Scientist: The target is holo-[acyl-carrier-protein] synthase, with this sequence: MSEILGLGHDVVDVDAFSQQWHEPSSTMRKLFSVRELRQCTMRAALKHDEEALHAAARWAGKESVIKAWSEAIADGTVPFTIDSVPWNEIEILDDSRGRPQVILGESLAQSLTRSIAARSPATWHISLSHDGSIASAVAILVHSSDH

The starting design is a 70-residue minibinder: LNLEEEVIAIRYQMKKAKSTEELLERLRLIKYDAELLDENRIIVRIDDRGRIVKYEVTKRGGKFTIERLN

Computed backbone of the complex, before any changes:
């Protein structure tokens, strides 16, 4: 039997995100891993749209992951301050079928396991969508109960 | 990304860039190891499973083309 430990949802204004993305002094790319940046470019090429759109959707995904993680913890606080979240270690990457997956850096995955303790192991489910100037994501953290 | 997907990402930047210098900046923003050879040429090095694959991006007649060197 599976138990939902947390659910997160986020919406990103793609036009605002894109304006910041294209500023000469922008540090927004630091929020993403190298793999994520290159997938965003590749997806934009294949779909004939823009890098910033795909980055905005993944940003919504990262925010959704943190919200779901926060819900799963008894005190509702992830083990980071808002300024210290290692966003580029919360990777939202397409698998070979083009479906988004949540991949946590090793240290971050260990932090997750410690924070949910006996409710480990847990798996992520995520869905991304965009339409017009809106990008959206839903992330769900699920525990597989096993006797 | 596999090599085919890496080249797709590079070609996207080639279509967006207006100059060789802008292309260099765009490639470096997505963390490719890129070097300006001259005003019309960039070399891009990609680690493919421990082997370095080199591509030359050349500006000809206002357009960029890409060719694998090895």
């Amino acid at each position: 039997m599976s138990e939902i430990l947390g659910l997160g949802h986020d919406v990103v204004d793609v036009d605002a995100f894109s304006q910041q993305w294209h500023e000469p002094s922008s540090t927004m790319r630091k929020l993403f891993s190298v793999r994520e940046l290159r997938q965003c470019t590749m997806r934009a090429a294949l779909k004939h749209d823009e890098e910033a759109l795909h980055a905005a959707a993944r940003w919504a995904g990262k925010e959704s992951v943190i919200k779901a993680w926060s819900e799963a913890i008894a005190d509702g606080t992830v083990p980071f301050t808002i300024d210290s979240v290692p966003w580029n270690e919360i990777e939202i990457l397409d698998d070979s079928r083009g479906r988004p997956q949540v991949i946590l850096g090793e240290s971050l995955a260990q932090s997750l396991t410690r924070s949910i303790a006996a409710r480990s192991p847990a798996t992520w489910h995520i869905s991304l969508s965009h339409d017009g100037s809106i990008a959206s994501a839903v992330a769900i953290l699920v525990h597989s109960s096993d006797h | 990304l596999n090599l085919e997907e890496e080249v797709i990402a590079i070609r996207y930047q080639m279509k967006k860039a207006k100059s060789t210098e802008e292309l260099l900046e765009r490639l470096r923003l997505i963390k490719y190891d890129a070097e300006l050879l001259d005003e019309n040429r960039i070399i891009v090095r990609i680690d493919d499973r421990g082997r370095i694959v080199k591509y030359e991006v050349t500006k000809r007649g206002g357009k960029f083309t890409i060719e694998r060197l090895n």

How does it sit?

Colleague: All structures and binding effects here are computed, not measured. The binder's first helix lays Glu5, Ile8, Ala9 and Tyr12 along the target's Thr41 to Leu46 stretch, while Tyr12, Gln13 and Lys16 reach target Glu50 and Glu51. From the second helix and following loop, Leu29, Ile30 and Lys31 meet target Arg29, Leu37 and Val34, respectively. Target Arg38 is surrounded by binder Leu1, Glu6, Tyr32 and the backbone of Ile30 and Lys31. Each step makes a swap in the parent, the best design so far, and is compared with it.

Scientist: What does p.Tyr12Asn do in the first helix?

Colleague: It is predicted to bind far worse. Tyrosine covers target Thr41, Ala44, Ala45 and Glu51, and hydrogen-bonds to Glu50 and the Glu51 backbone. Asparagine is probably too small to span that patch, and the variant cannot be placed reliably.

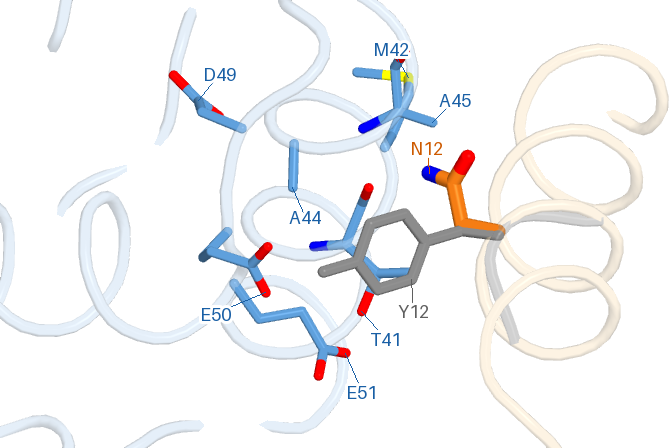
The p.Tyr12Asn swap is overlaid on the parent's pose, with the old side chain gray, the new one orange and target residues, including Thr41, Ala45 and Glu51, blue. Here and below, any dashes link polar atoms that lie close in one sampled model; the text goes by what most predictions agree on, which may be fewer bonds.

Scientist: And p.Glu5Leu, earlier in that helix?

Colleague: This is expected to reduce affinity sharply. Glutamate rests against target Met42. Leucine might seem a natural partner for methionine, but no dependable binding arrangement emerges, and the contacts don't explain why.

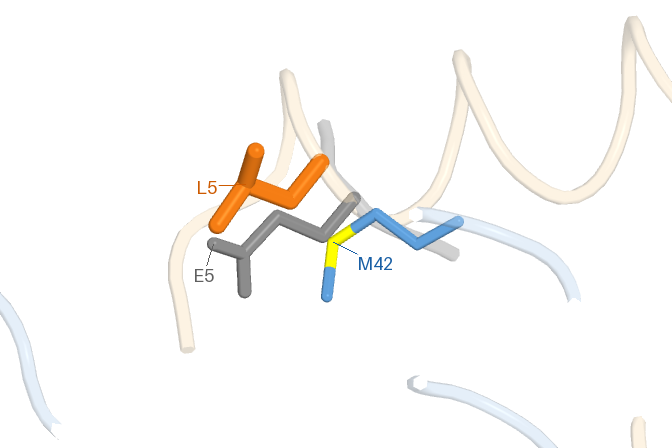
The p.Glu5Leu swap is shown beside target Met42.

Scientist: What about p.Leu29Tyr in the second helix?

Colleague: Predicted binding is much worse. Leucine lies against target Arg29, whereas the tyrosine variant's placement is uncertain. A longer, stiffer side chain may fit this spot poorly.

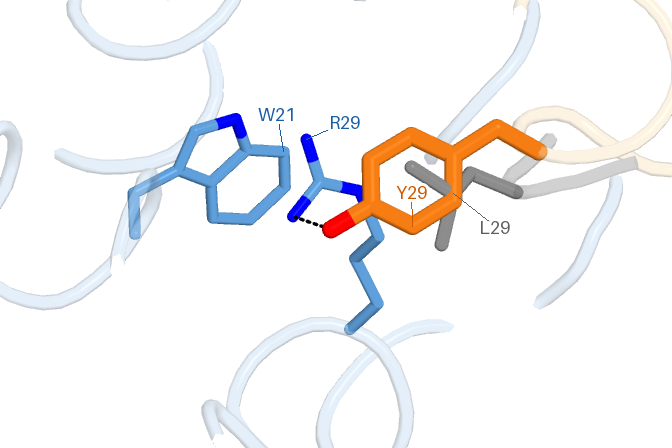
Target Trp21 and Arg29 appear with p.Leu29Tyr.

Scientist: How does p.Glu6Asp fare in the first helix?

Colleague: It is predicted to bind better and becomes the parent. Glutamate forms a salt bridge with target Arg38, which the shorter aspartate only grazes. Binder Tyr12 also loses its hydrogen bond to the target's Glu51 backbone, and in this parent bonds to the Asp49 backbone. These contacts don't readily explain the gain.

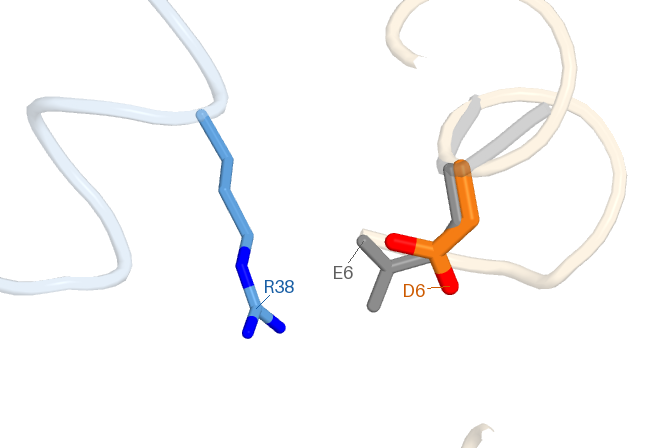
The p.Glu6Asp swap is shown with target Arg38.

Scientist: What happens with p.Tyr12Lys?

Colleague: A large loss of affinity is expected, and the model cannot settle on a placement. Lysine has length but no flat ring, so it probably cannot reproduce tyrosine's packing over target Thr41, Ala44 and Ala45.

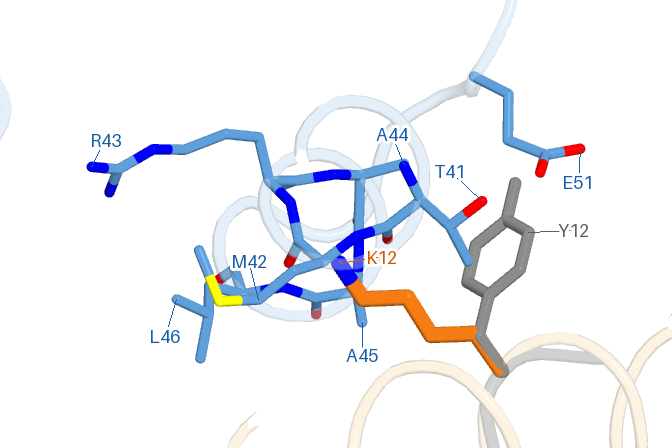
Overlaid on the parent's pose, p.Tyr12Lys appears with target Thr41, Ala44, Ala45 and Glu51.

Scientist: And p.Tyr32Glu, in the loop after the second helix?

Colleague: That is predicted to bind far worse. Tyrosine leans on target Arg38. Glutamate could in principle pair with arginine, yet it yields no trustworthy complex, suggesting that the ring's broad surface matters more here than an opposite charge.

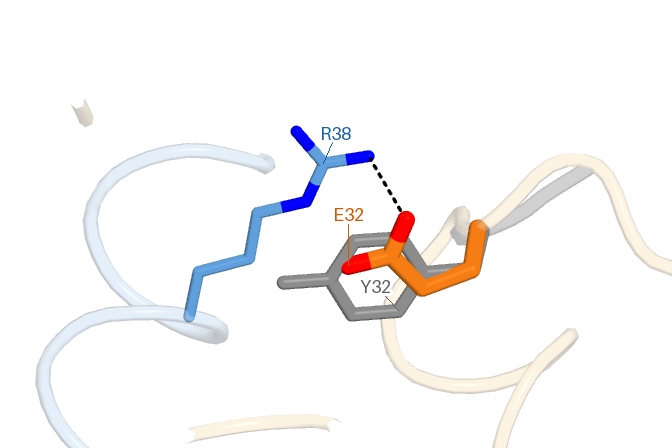
Target Arg38 is drawn beside p.Tyr32Glu.

Scientist: What does p.Ile8Leu do in the first helix?

Colleague: It is expected to reduce affinity. In the parent, isoleucine touches target Met42, and leucine adds Leu46. Binder Leu1 gains contact with target Gln39, while Tyr12 switches its hydrogen bond from the target's Asp49 backbone to that of Glu51. The added contacts bring no net benefit and leave the loss unexplained.

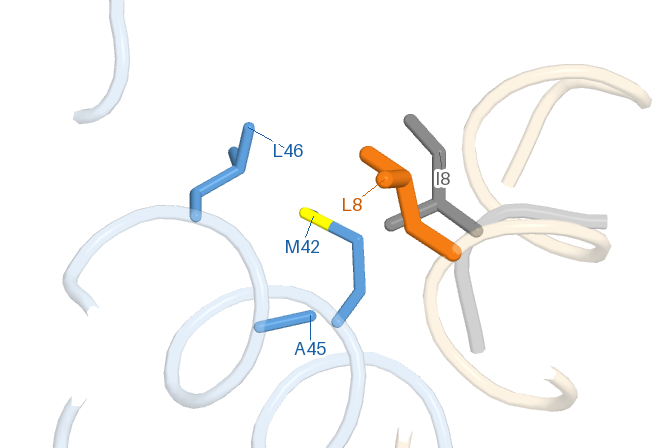
The p.Ile8Leu swap appears with target Met42, Ala45 and Leu46.

Scientist: How about p.Ile30Trp in the second helix?

Colleague: Modelled binding is far worse. Isoleucine nestles against target Leu37 and Thr41, and its backbone hydrogen-bonds to Arg38. The variant has no reliable docking position, plausibly because tryptophan is too bulky for that close approach.

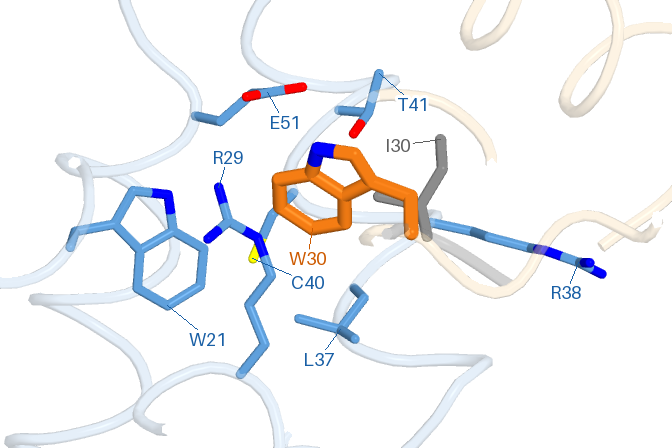
Target residues around p.Ile30Trp include Leu37, Arg38 and Thr41.

Scientist: Back in the first helix, what comes of p.Gln13Asp?

Colleague: It is expected to reduce affinity greatly. Glutamine hydrogen-bonds to target Glu51. Aspartate is shorter, lacks the amide donor and brings negative charge toward an acidic patch, which may be why no convincing complex forms in the model.

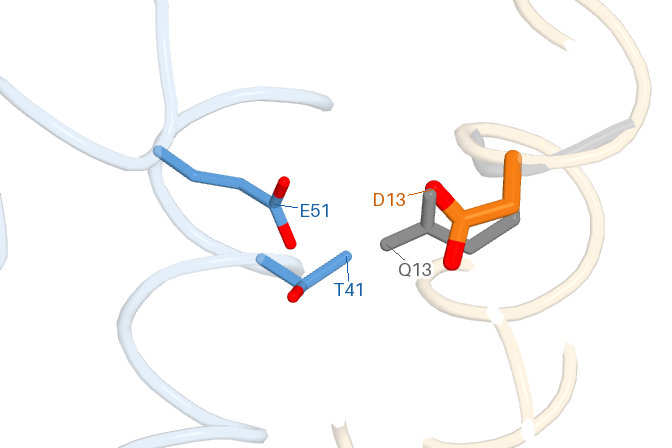
The p.Gln13Asp swap is laid onto the parent's pose near target Thr41 and Glu51.

Scientist: And p.Lys16His, a turn further along?

Colleague: It is predicted to bind much worse. Lysine's salt bridge to target Glu50 gives way to a glancing contact, and binder Tyr12 loses its bond to the target's Asp49 backbone. Histidine, shorter and mostly uncharged, is probably a poor substitute in that ion pair.

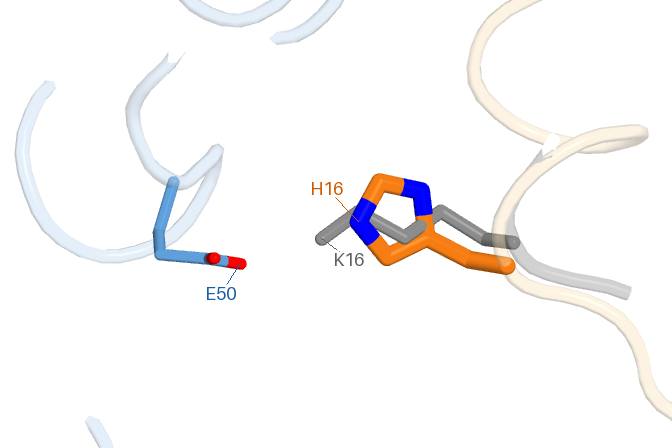
The p.Lys16His swap is shown with target Glu50.

Scientist: What is the effect of p.Asp6Ser?

Colleague: Predicted affinity falls steeply. Aspartate's marginal contact with target Arg38 disappears, although binder Tyr12 regains its bond to the target's Glu51 backbone. Since both acidic residues do better than serine, negative charge near Arg38 may help even without a close salt bridge.

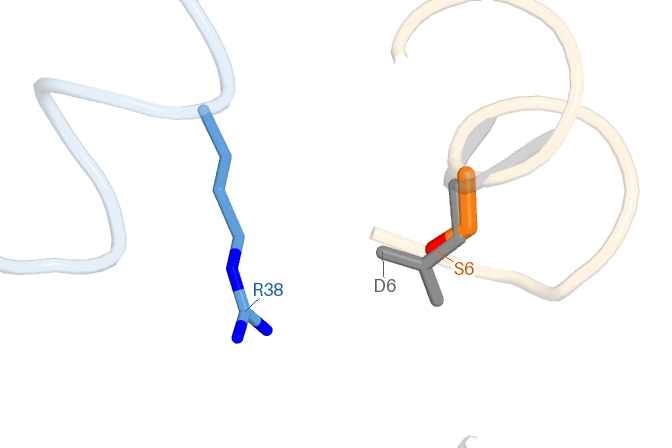
Target Arg38 appears alongside p.Asp6Ser.

Scientist: What about p.Tyr12Phe?

Colleague: This is predicted to bind far worse. Phenylalanine keeps the packing against target Thr41, Ala44, Ala45 and Glu51, but loses the hydrogen bond to the Asp49 backbone. The swap removes only the hydroxyl, so that group's bonding appears to matter in its own right.

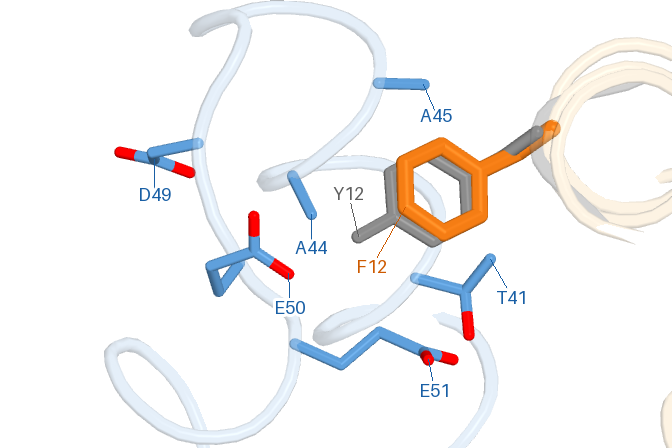
The p.Tyr12Phe swap is shown with target Thr41, Ala44, Ala45 and Asp49 through Glu51.

Scientist: How does p.Leu29Trp compare with the parent?

Colleague: It is predicted to bind worse. Tryptophan lies against target Arg29 just as leucine does, so the contacts offer no clear cause. Taken with the tyrosine step, it suggests that a compact aliphatic side chain suits this position better than a large ring.

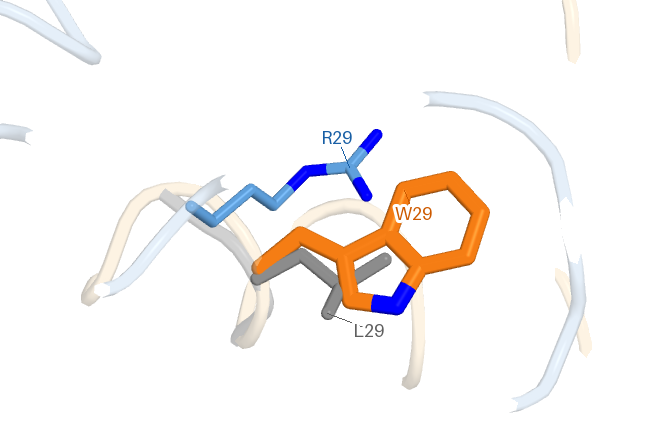
Target Arg29 is drawn with p.Leu29Trp.

Scientist: And p.Ala9Arg in the first helix?

Colleague: It is expected to reduce affinity severely. Alanine sits against target Thr41, and with arginine the binder's position becomes uncertain. The long, positive side chain may crowd the target helix or be repelled by its Arg38.

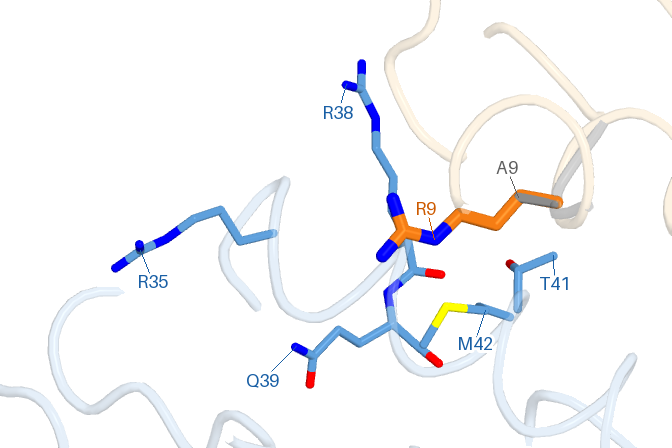
Superimposed on the parent's pose, p.Ala9Arg appears near target Arg38, Thr41 and Met42.

Scientist: What does p.Lys16Tyr give?

Colleague: Much worse binding is predicted. The salt bridge to target Glu50 is gone, and tyrosine finds no lasting contact in its place. As with histidine, this points to a need for positive charge with enough reach.

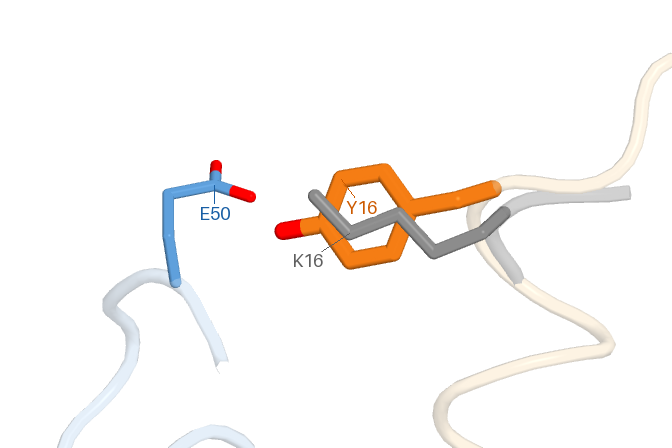
The p.Lys16Tyr swap is drawn with target Glu50.

Scientist: How about p.Glu5Ile?

Colleague: That is predicted to bind far worse. Glutamate's contact with target Met42 is replaced by an uncertain arrangement, as happened with leucine. A more hydrophobic side chain is apparently not enough to suit this position.

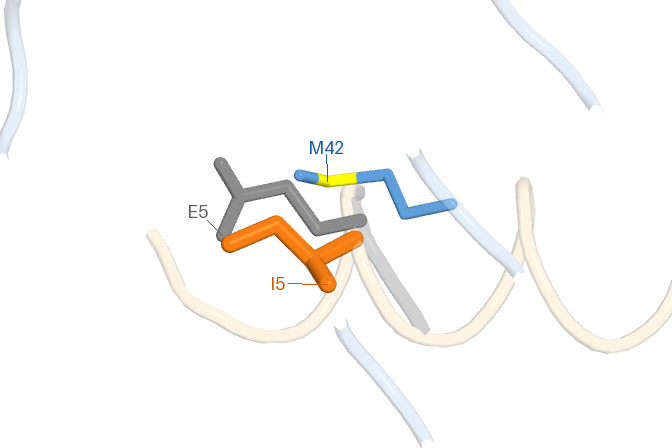
The p.Glu5Ile swap is overlaid on the parent's pose beside target Met42.

Scientist: What happens with p.Ala9Asn?

Colleague: It is expected to enhance affinity and joins p.Glu6Asp in the parent. Asparagine keeps alanine's contact with target Thr41, adds packing against Met42, and hydrogen-bonds to the backbone of Arg38 and Met42. Its compact, neutral amide seems able to reach the target's main chain without arginine's bulk or charge.

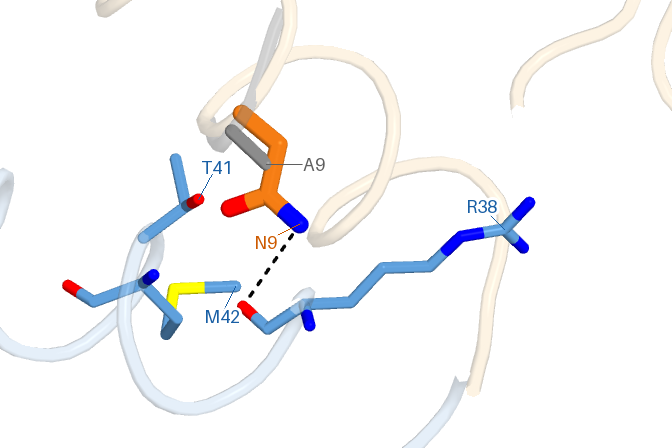
The p.Ala9Asn swap appears with target Arg38, Thr41 and Met42.

Scientist: And p.Glu5Tyr?

Colleague: A large drop in affinity is predicted. Glutamate still rests on target Met42 in the parent, while the tyrosine variant cannot be positioned with confidence. Leucine, isoleucine and tyrosine all remove a negative charge, which may matter, although the Met42 contact alone doesn't show why.

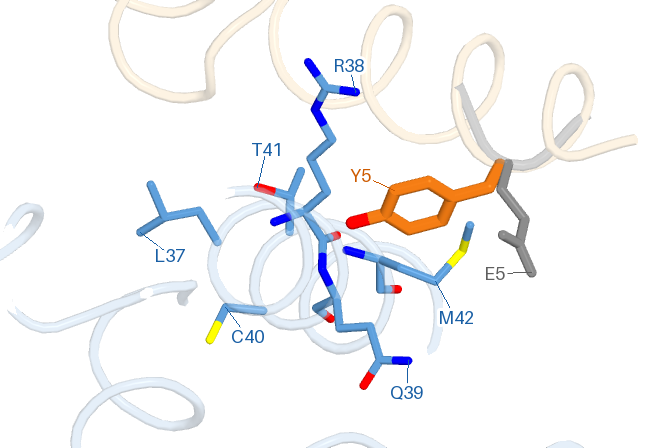
Laid onto the parent's pose, p.Glu5Tyr is shown with target Leu37 through Met42.

Scientist: What does p.Tyr12Ile do?

Colleague: It is predicted to bind much worse, with no credible placement. Isoleucine has neither the ring that covers target Thr41, Ala44, Ala45 and Glu51 nor the hydroxyl that reaches the Asp49 backbone, and both losses probably contribute.

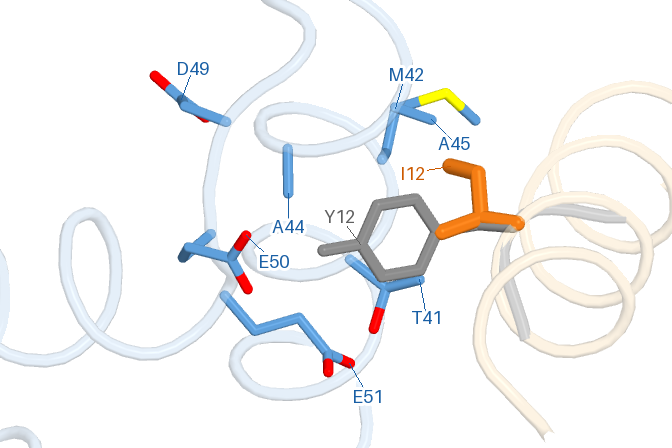
The p.Tyr12Ile swap is superimposed on the parent's pose near target Thr41, Ala45, Asp49 and Glu51.

Scientist: Which design comes out best overall?

Colleague: The one carrying p.Glu6Asp/p.Ala9Asn. It is predicted to bind far better than the starting design, with a confidently modelled interface. Its sequence is: LNLEEDVINIRYQMKKAKSTEELLERLRLIKYDAELLDENRIIVRIDDRGRIVKYEVTKRGGKFTIERLN

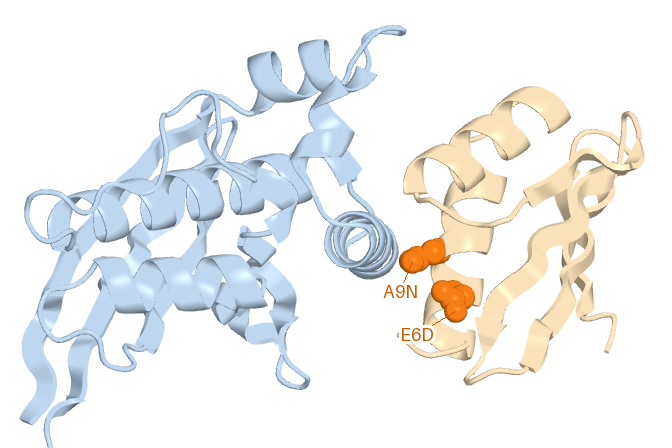
The whole final complex shows the target in pale blue and the binder in pale orange, with the side chains from p.Glu6Asp/p.Ala9Asn as orange spheres.

Scientist: So what does this target want from a binder?

Colleague: The predictions favor close packing along the target helix, combined with hydrogen bonds to the target's backbone. Binder position 12 calls for tyrosine, with its ring over target Thr41, Ala44 and Ala45 and its hydroxyl toward the adjoining loop. Position 9 does best with asparagine's small amide. Facing the target's acidic Glu50 and Glu51, the binder benefits from a long positive side chain at 16 and a neutral hydrogen-bond donor at 13.

Around target Arg38, the favored binder features are a short acidic residue at 6, tyrosine's ring at 32 and backbone hydrogen bonds from 30 and 31. Aliphatic Ile8, Leu29 and Ile30 are worth keeping, as is Glu5, despite its modest visible contact.

The predictions argue against large rings at 29 and 30, arginine at 9, acidic swaps at 13 and 32, and removing the charge at 5, 6 or 16. They also caution against judging a swap by resemblance or added contacts, since even phenylalanine at 12 and leucine at 8 are expected to reduce affinity.